A tyrosine flanked by a proline and nearby leucines marks this largely helical site, where a hydrophobic patch is bordered by charged side chains. The target is the very-short-patch-repair endonuclease of Corynebacterium afermentans, or possibly one domain of it, and the binder is an 81-residue minibinder. Every structure and binding effect here is computed, and none has been measured.

Target: MRWSSTKSESPYESLLRVILRERNIVVREQMWIGRYVRPDLLWGQVAIEIDGLVKTAKKDEELAKKVSRDQLLRENWLRKQVYEVARFEPLDILRDEDACVREILELKARSGLLGEPKVPATVFRPVHGEHWRR

Starting binder: SKLAKILIVALENLRRLRELVAILKEKIIEALEKKGAHDKKSKKLADKLKSIIQSILEKFSEEISKVKKKLKEEEEEEEED

The predicted pose of the binder on its target:
């Protein structure tokens, strides 16, 4: 019932957060960017997304294509709001966590050149906002 | 799988504990070395404690590696190559 049963976040989100903290990188979780997007982790203007295991992709190719399209649309919307986006699979983290951290660091450096976000990140979900599927 | 979920929690907890031990190592040793600048007994204690804590950190790293390997194998079996 407690914290693990009330969230739908991947346990790999927590693992990556620990990996980053070991390197003195402190990220936020559960931050809203508009009404409809809540990246798994957020470091300034770097949104970090961890794919769930590709279990549905293994079972249904048409569902996998739809999920991939929805993910792309959401990422494009985030970039339009002046955020960099990093995306990892769980096995990326297990196989080469240092590569994951390097990508995040590169995106953080790039984000410093972008200026202010069009939609700020907030702790509470905004009442109004544009949906990313538009 | 249930095994994968157990392993990732174990991996996360082991890493959190290793980080805590590393932080405590730095704080304790810093405090002892400041004191030991004028006291050989405190310097010997700091050196001994540093060695013990380093051994503990190495054991954490060993267990983390074992759990990570097992978790990776479990995830690869569930995800077709």
């Amino acid at each position: 019932m407690r914290w693990s049963s009330t969230k739908s976040e991947s346990p790999y989100e927590s693992l990556l957060r620990v990996i980053l903290r070991e390197r003195n990188i402190v990220v936020r979780e559960q931050m809203w960017i508009g009404r409809y997007v809540r990246p798994d982790l957020l470091w300034g203007q770097v949104a970090i997304e961890i794919d769930g295991l590709v279990k549905t992709a293994k079972k249904d190719e048409e569902l996998a294509k739809k999920v991939s399209r929805d993910q792309l649309l959401r990422e494009n919307w985030l970039r339009k709001q002046v955020y960099e986006v990093a995306r990892f699979e769980p096995l990326d983290i297990l196989r080469d966590e240092d590569a994951c951290v390097r990508e995040i660091l590169e995106l953080k450096a790039r984000s410093g050149l972008l200026g202010e976000p069009k939609v700020p990140a907030t702790v509470f979900r905004p009442v109004h906002g544009e949906h990313w599927r538009r | 799988s249930k095994l994968a979920k157990i392993l990732i929690v174990a991996l996360e907890n082991l890493r959190r504990l290793r980080e805590l031990v590393a932080i405590l190592k730095e704080k304790i040793i810093e405090a002892l070395e400041k004191k030991g600048a004028h006291d050989k007994k405190s310097k010997k204690l700091a050196d001994k404690l540093k060695s013990i804590i380093q051994s503990i950190l190495e054991k954490f790293s060993e267990e983390i590696s074992k759990v990570k390997k097992k978790l990776k194998e479990e995830e690869e079996e569930e995800e077709e190559d």

The binder's first helix lies along target Pro11 to Glu22, while its second crosses target Leu91, Leu94 and Arg95. All mutations are in the binder. Each variant is built on and compared with the template, the best design up to that point.

On this prediction, Lys72→Val would leave binding about the same. The lysine rests against target Leu94 and Arg95, whereas valine reaches only Leu94. Removing a positive charge beside an arginine may offset the lost contact. The template stays.

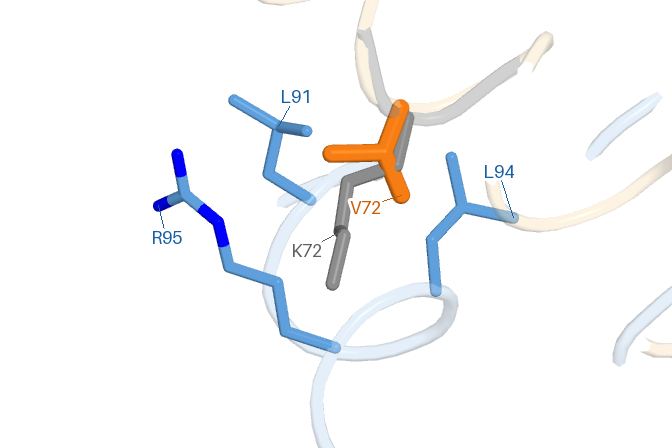
Lys72→Val near target Leu91, Leu94 and Arg95, with the old side chain gray, the new one orange and target residues blue. These views use one predicted model apiece and draw its polar contacts as dashes; the text goes by what most predictions agree on, which may be fewer bonds.

Predicted binding after Glu19→Lys with Glu76→Asp is reduced. Position 19 trades its salt bridge to target Arg21 for hydrogen bonds to Asn24 and the Glu22 backbone. Asp76 loses the bridge to target Arg95 and only grazes Leu91, which binder Glu75 also leaves. Either mutation could be responsible.

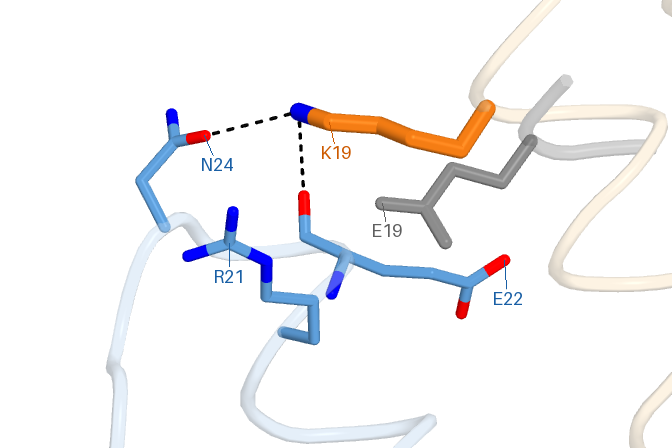
Glu19→Lys with target Arg21, Glu22 and Asn24.

Modelled engagement of the target wanes sharply with Glu76→Asp alone, and no reliable binding mode emerges. Glutamate lies against target Leu91 and Arg95 and pairs with the arginine's charge. Aspartate keeps the charge but is one methylene shorter, so reach probably matters here. Why the preceding double mutant suffers less is unclear.

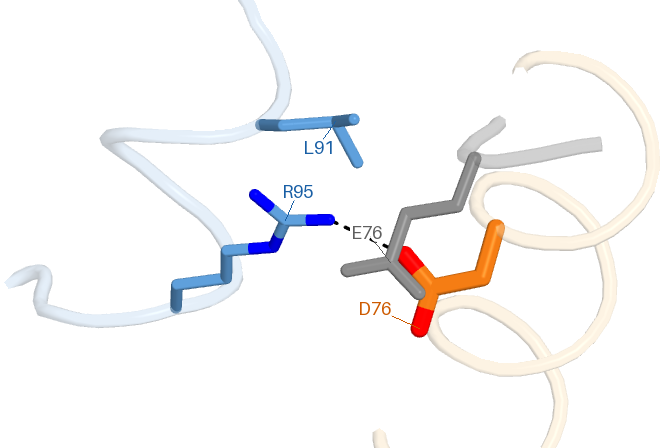
Glu76→Asp with target Leu91 and Arg95.

One would expect the Lys72→Ile variant to bind more tightly than the template. Isoleucine touches both target Leu94 and Arg95, apparently combining lysine's coverage with valine's lack of charge. Farther along the helix, binder Glu78 gains a salt bridge to target Lys55, and binder Glu79 settles against Leu91. This variant becomes the template.

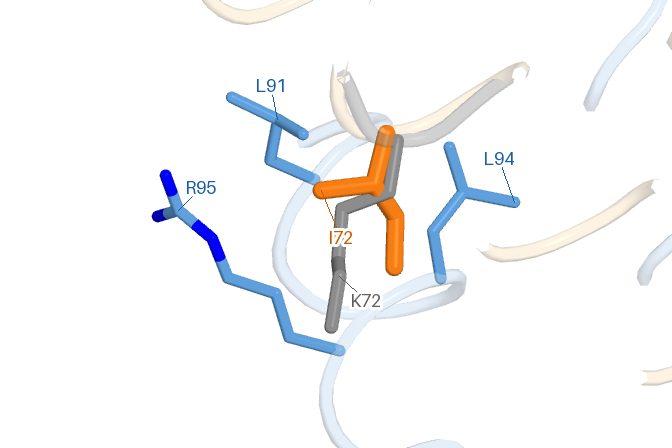
Lys72→Ile with target Leu91, Leu94 and Arg95.

Arg16→Val with Leu71→Met would, by this prediction, make binding much weaker. Val16 still meets target Val18, and Met71 adds target Tyr12 to its contact with Leu94. Binder Ile8 and Glu19 gain packing too, so the contacts do not explain the drop. Valine is a poor helix former, but neither mutation is isolated here.

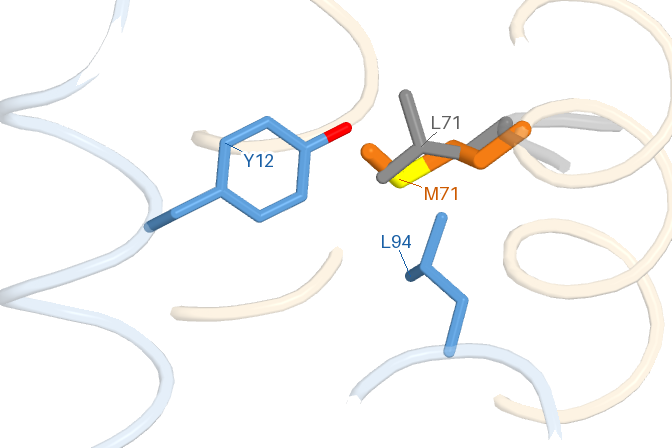
Leu71→Met with target Tyr12 and Leu94.

With Ala4→Glu, computed binding is reduced. The alanine has no persistent contact with the target, while glutamate hydrogen-bonds to target Tyr12. The new bond may not repay the cost of stripping water from a carboxylate beside the hydrophobic patch.

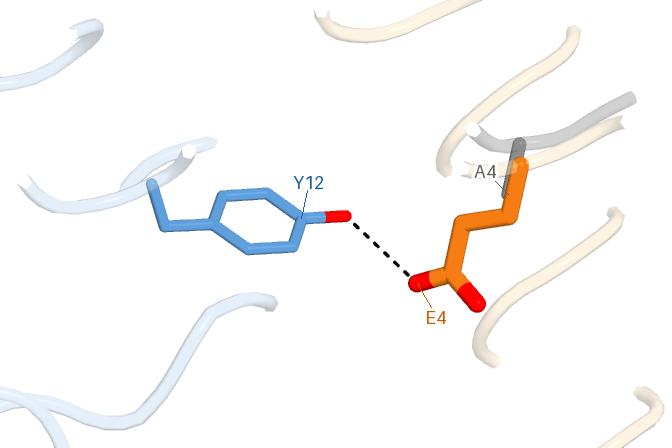
Ala4→Glu with target Tyr12.

Engagement by the variant carrying Ile8→Met and Leu71→Ile also wanes in the model. Met8 keeps target Pro11 and Tyr12 and adds Leu15, and Ile71 stays on Leu94. However, binder Glu75 stops packing against target Tyr12, and binder Glu76 against Leu91 and Arg95. The pair seems to disturb the seating of the second helix.

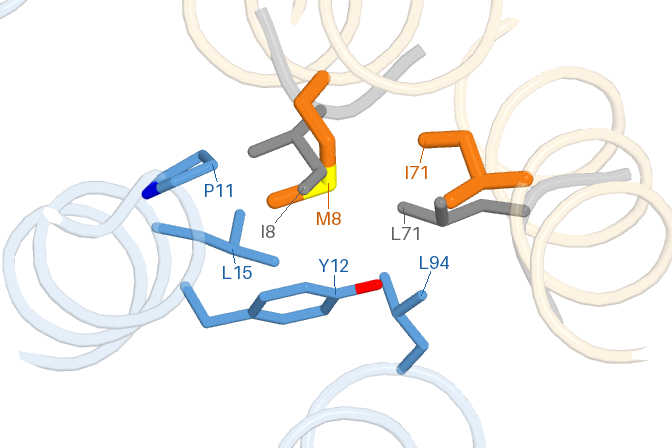
Ile8→Met and Leu71→Ile with target Pro11, Tyr12, Leu15 and Leu94.

One would expect Arg15→Glu with Arg16→Met to bind far more weakly. Arg15 bridges target Glu22 and Glu97, and a glutamate there faces both with like charge. Met16 preserves the contact with target Val18, while binder Glu12 loses its hold on Ser14 and Val18, and binder Lys68 its packing on Leu94. Repulsion at position 15 is the likeliest cause.

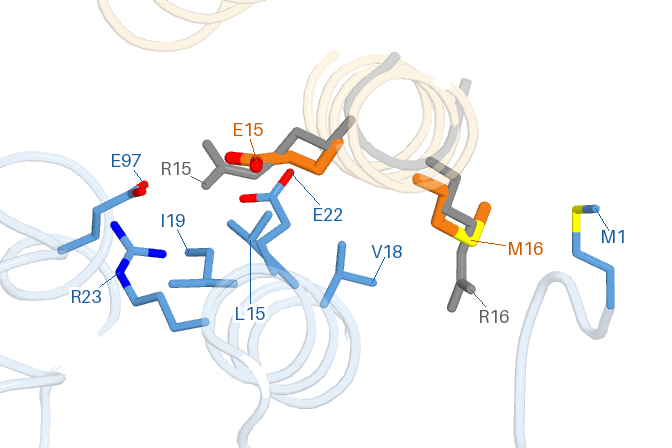
Arg15→Glu and Arg16→Met with target Val18, Ile19, Glu22 and Glu97.

On this prediction, Lys68→Arg with Glu78→Met would make little difference. Position 68 exchanges packing on target Leu94 and a salt bridge to Glu97 for a hydrogen bond to the Leu94 backbone. Met78 lies against target Lys55 instead of pairing with its charge. The new contacts may roughly replace the old, and the template is unchanged.

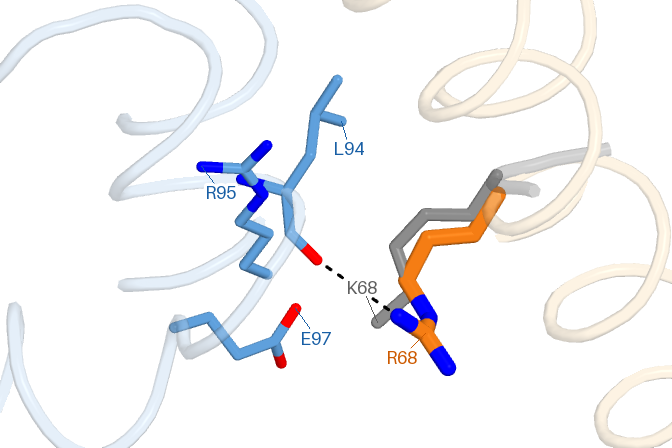
Lys68→Arg with target Leu94, Arg95 and Glu97.

Predicted binding after Glu19→Leu with Glu79→Leu is improved. Leu19 gives up the salt bridge to target Arg21 and nestles against Arg21 and Glu22. Leu79 no longer packs against target Lys58 or Leu91, but keeps Val54, Lys55 and a backbone hydrogen bond to Lys58, and removes a negative charge near Glu89. Both leucines plausibly suit the aliphatic stems of these charged residues, though their contributions cannot be separated. Both join Ile72 in the template.

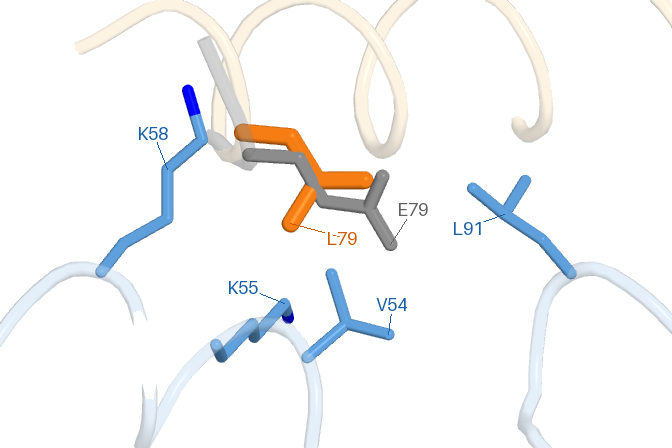
Glu79→Leu with target Val54, Lys55, Lys58 and Leu91.

Modelled engagement wanes with Leu71→Tyr. The ring extends beyond target Leu94 to Tyr12 and Leu91, and binder Ile8 and Ile72 gain contacts. Yet binder Glu75 loses its hydrogen bond to target Tyr12, Glu12 its bond to Ser14, and Glu76 its contact with Leu91. The extra bulk probably displaces its neighbours.

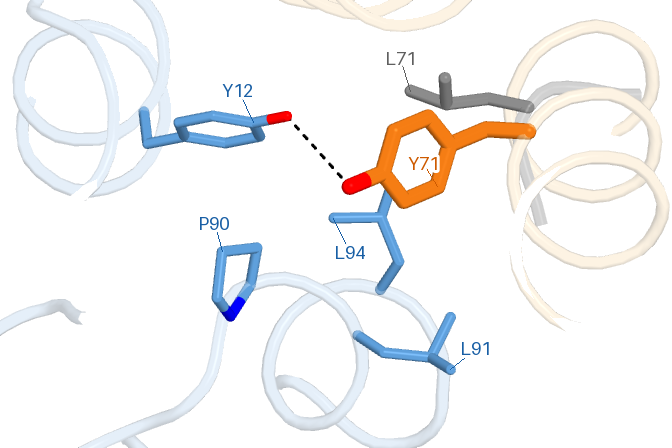
Leu71→Tyr with target Tyr12, Pro90, Leu91 and Leu94.

One would expect the Arg16→Met variant to bind about as tightly as the template. Either side chain covers target Val18, and losing the hydrogen bond from binder Glu12 to target Ser14 has no evident cost. Although the template has since changed, this supports blaming Glu15 for the earlier drop with Met16.

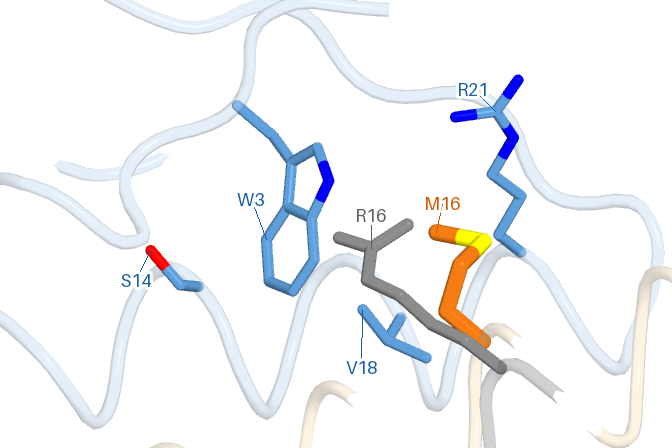
Arg16→Met with target Trp3, Ser14, Val18 and Arg21.

Glu75→Gly would make binding weaker, on this prediction. The glutamate hydrogen-bonds to target Tyr12, pairs with Lys55 and rests on Leu91, which glycine only brushes. Binder Glu76 also loses target Leu91, and binder Leu79 loses Val54. An empty space and a more flexible helix could both contribute.

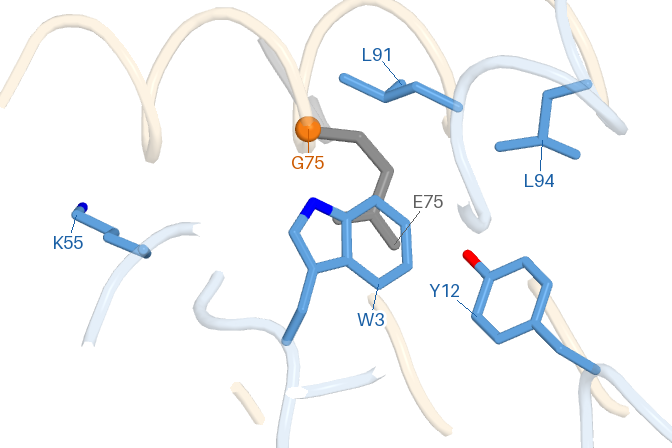
Glu75→Gly with target Tyr12, Lys55, Leu91 and Leu94.

Computed binding after Arg15→Tyr with Glu75→Ile is essentially unchanged. Tyr15 forfeits the salt bridges but spreads over target Leu15, Val18 and Ile19 and hydrogen-bonds to Glu97. Ile75 replaces its polar links with packing against target Leu53, alongside Leu91. Hydrophobic contact seems to compensate, even though binder Leu11 and Glu76 lose packing. The template stays.

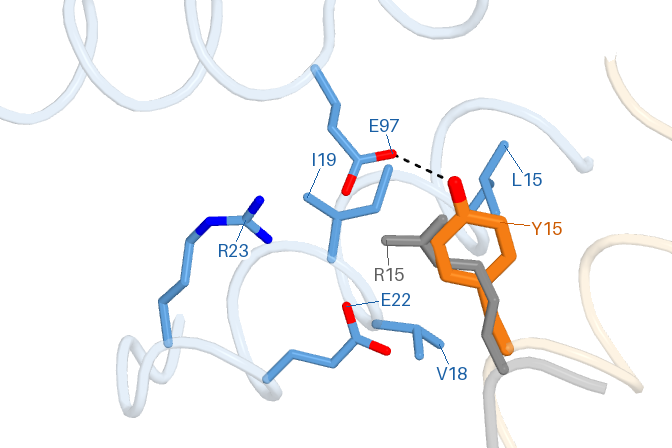
Arg15→Tyr with target Leu15, Val18, Ile19, Glu22 and Glu97.

Engagement by the Lys44→Ala variant persists at about the same level in the model. Neither side chain makes lasting contact with the target, and the bond from binder Glu12 to target Ser14 again disappears without apparent penalty. The mutation is not kept.

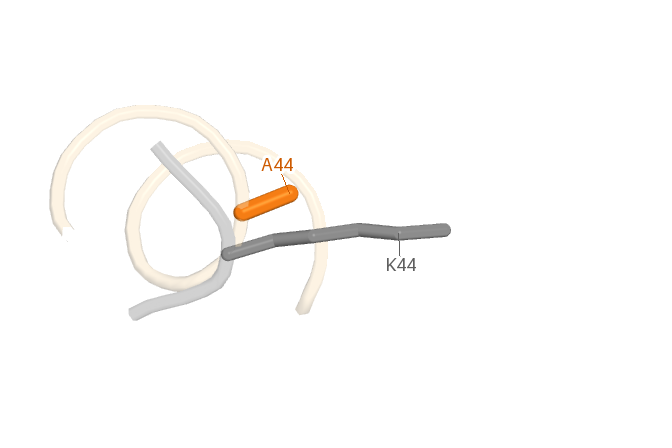
Lys44→Ala, with no target residue close enough to be drawn.

One would expect Arg15→Tyr alone to bind about as tightly as the template. The ring covers target Leu15, Val18, Ile19, Glu22 and Glu97 and hydrogen-bonds to Glu97, apparently making up for arginine's salt bridges. This suggests that Ile75 was also roughly neutral beside it. Arginine is retained.

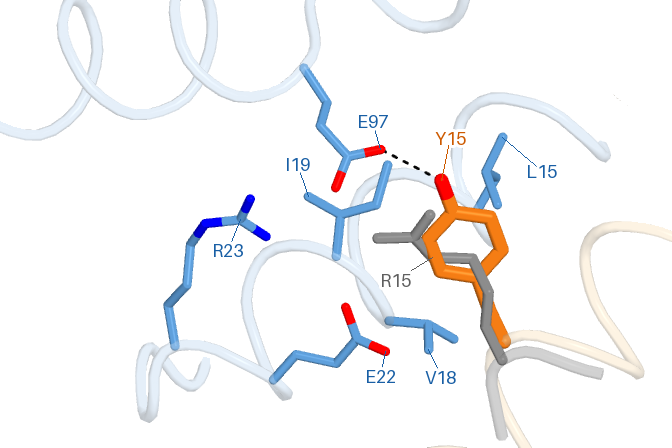
Arg15→Tyr with target Leu15, Val18, Ile19, Glu22 and Glu97.

The best design overall carries Glu19→Leu, Lys72→Ile and Glu79→Leu. It is predicted to bind far better than the starting binder, with a confidently modelled interface.

Final binder: SKLAKILIVALENLRRLRLLVAILKEKIIEALEKKGAHDKKSKKLADKLKSIIQSILEKFSEEISKVKKKLIEEEEEELED

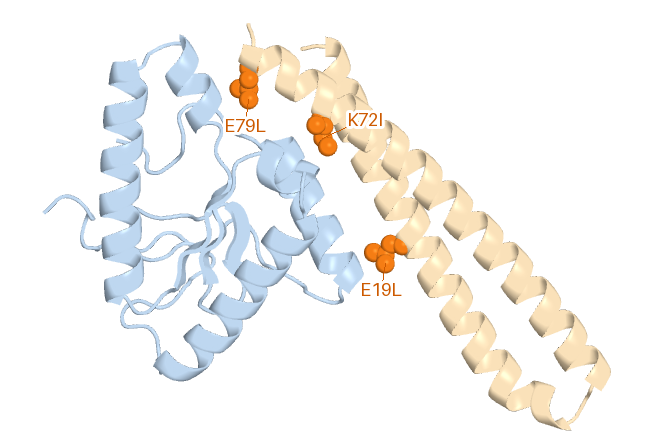
The whole final complex, with the target pale blue, the binder pale orange and side chains that differ from the start as orange spheres.

For this target, the predictions favor a closely fitted aliphatic centre. Binder Ile8 and Leu11 cover the patch formed by target Pro11, Tyr12 and Leu15, while binder Leu71 and Ile72 cover Leu94. Position 72 does best uncharged and large enough to reach target Arg95. Position 71 is best left as leucine, since tyrosine scores no advantage and is in fact disfavored, as are methionine and isoleucine in their double mutants. At the edges, the leucine pair at binder positions 19 and 79 is preferred to the glutamate pair.

Binder position 76 calls for glutamate's reach toward target Arg95. Position 75 needs a substantial side chain against target Leu91, either glutamate or, at least alongside Tyr15, isoleucine. Position 15 accepts arginine or tyrosine facing target Glu22 and Glu97, and position 16 accepts arginine or methionine over Val18. The predictions argue against aspartate at 76, glycine at 75, glutamate at 4 and, most probably, glutamate at 15. They also give little reason to chase added contacts alone, since several variants gain them and are still expected to bind more weakly.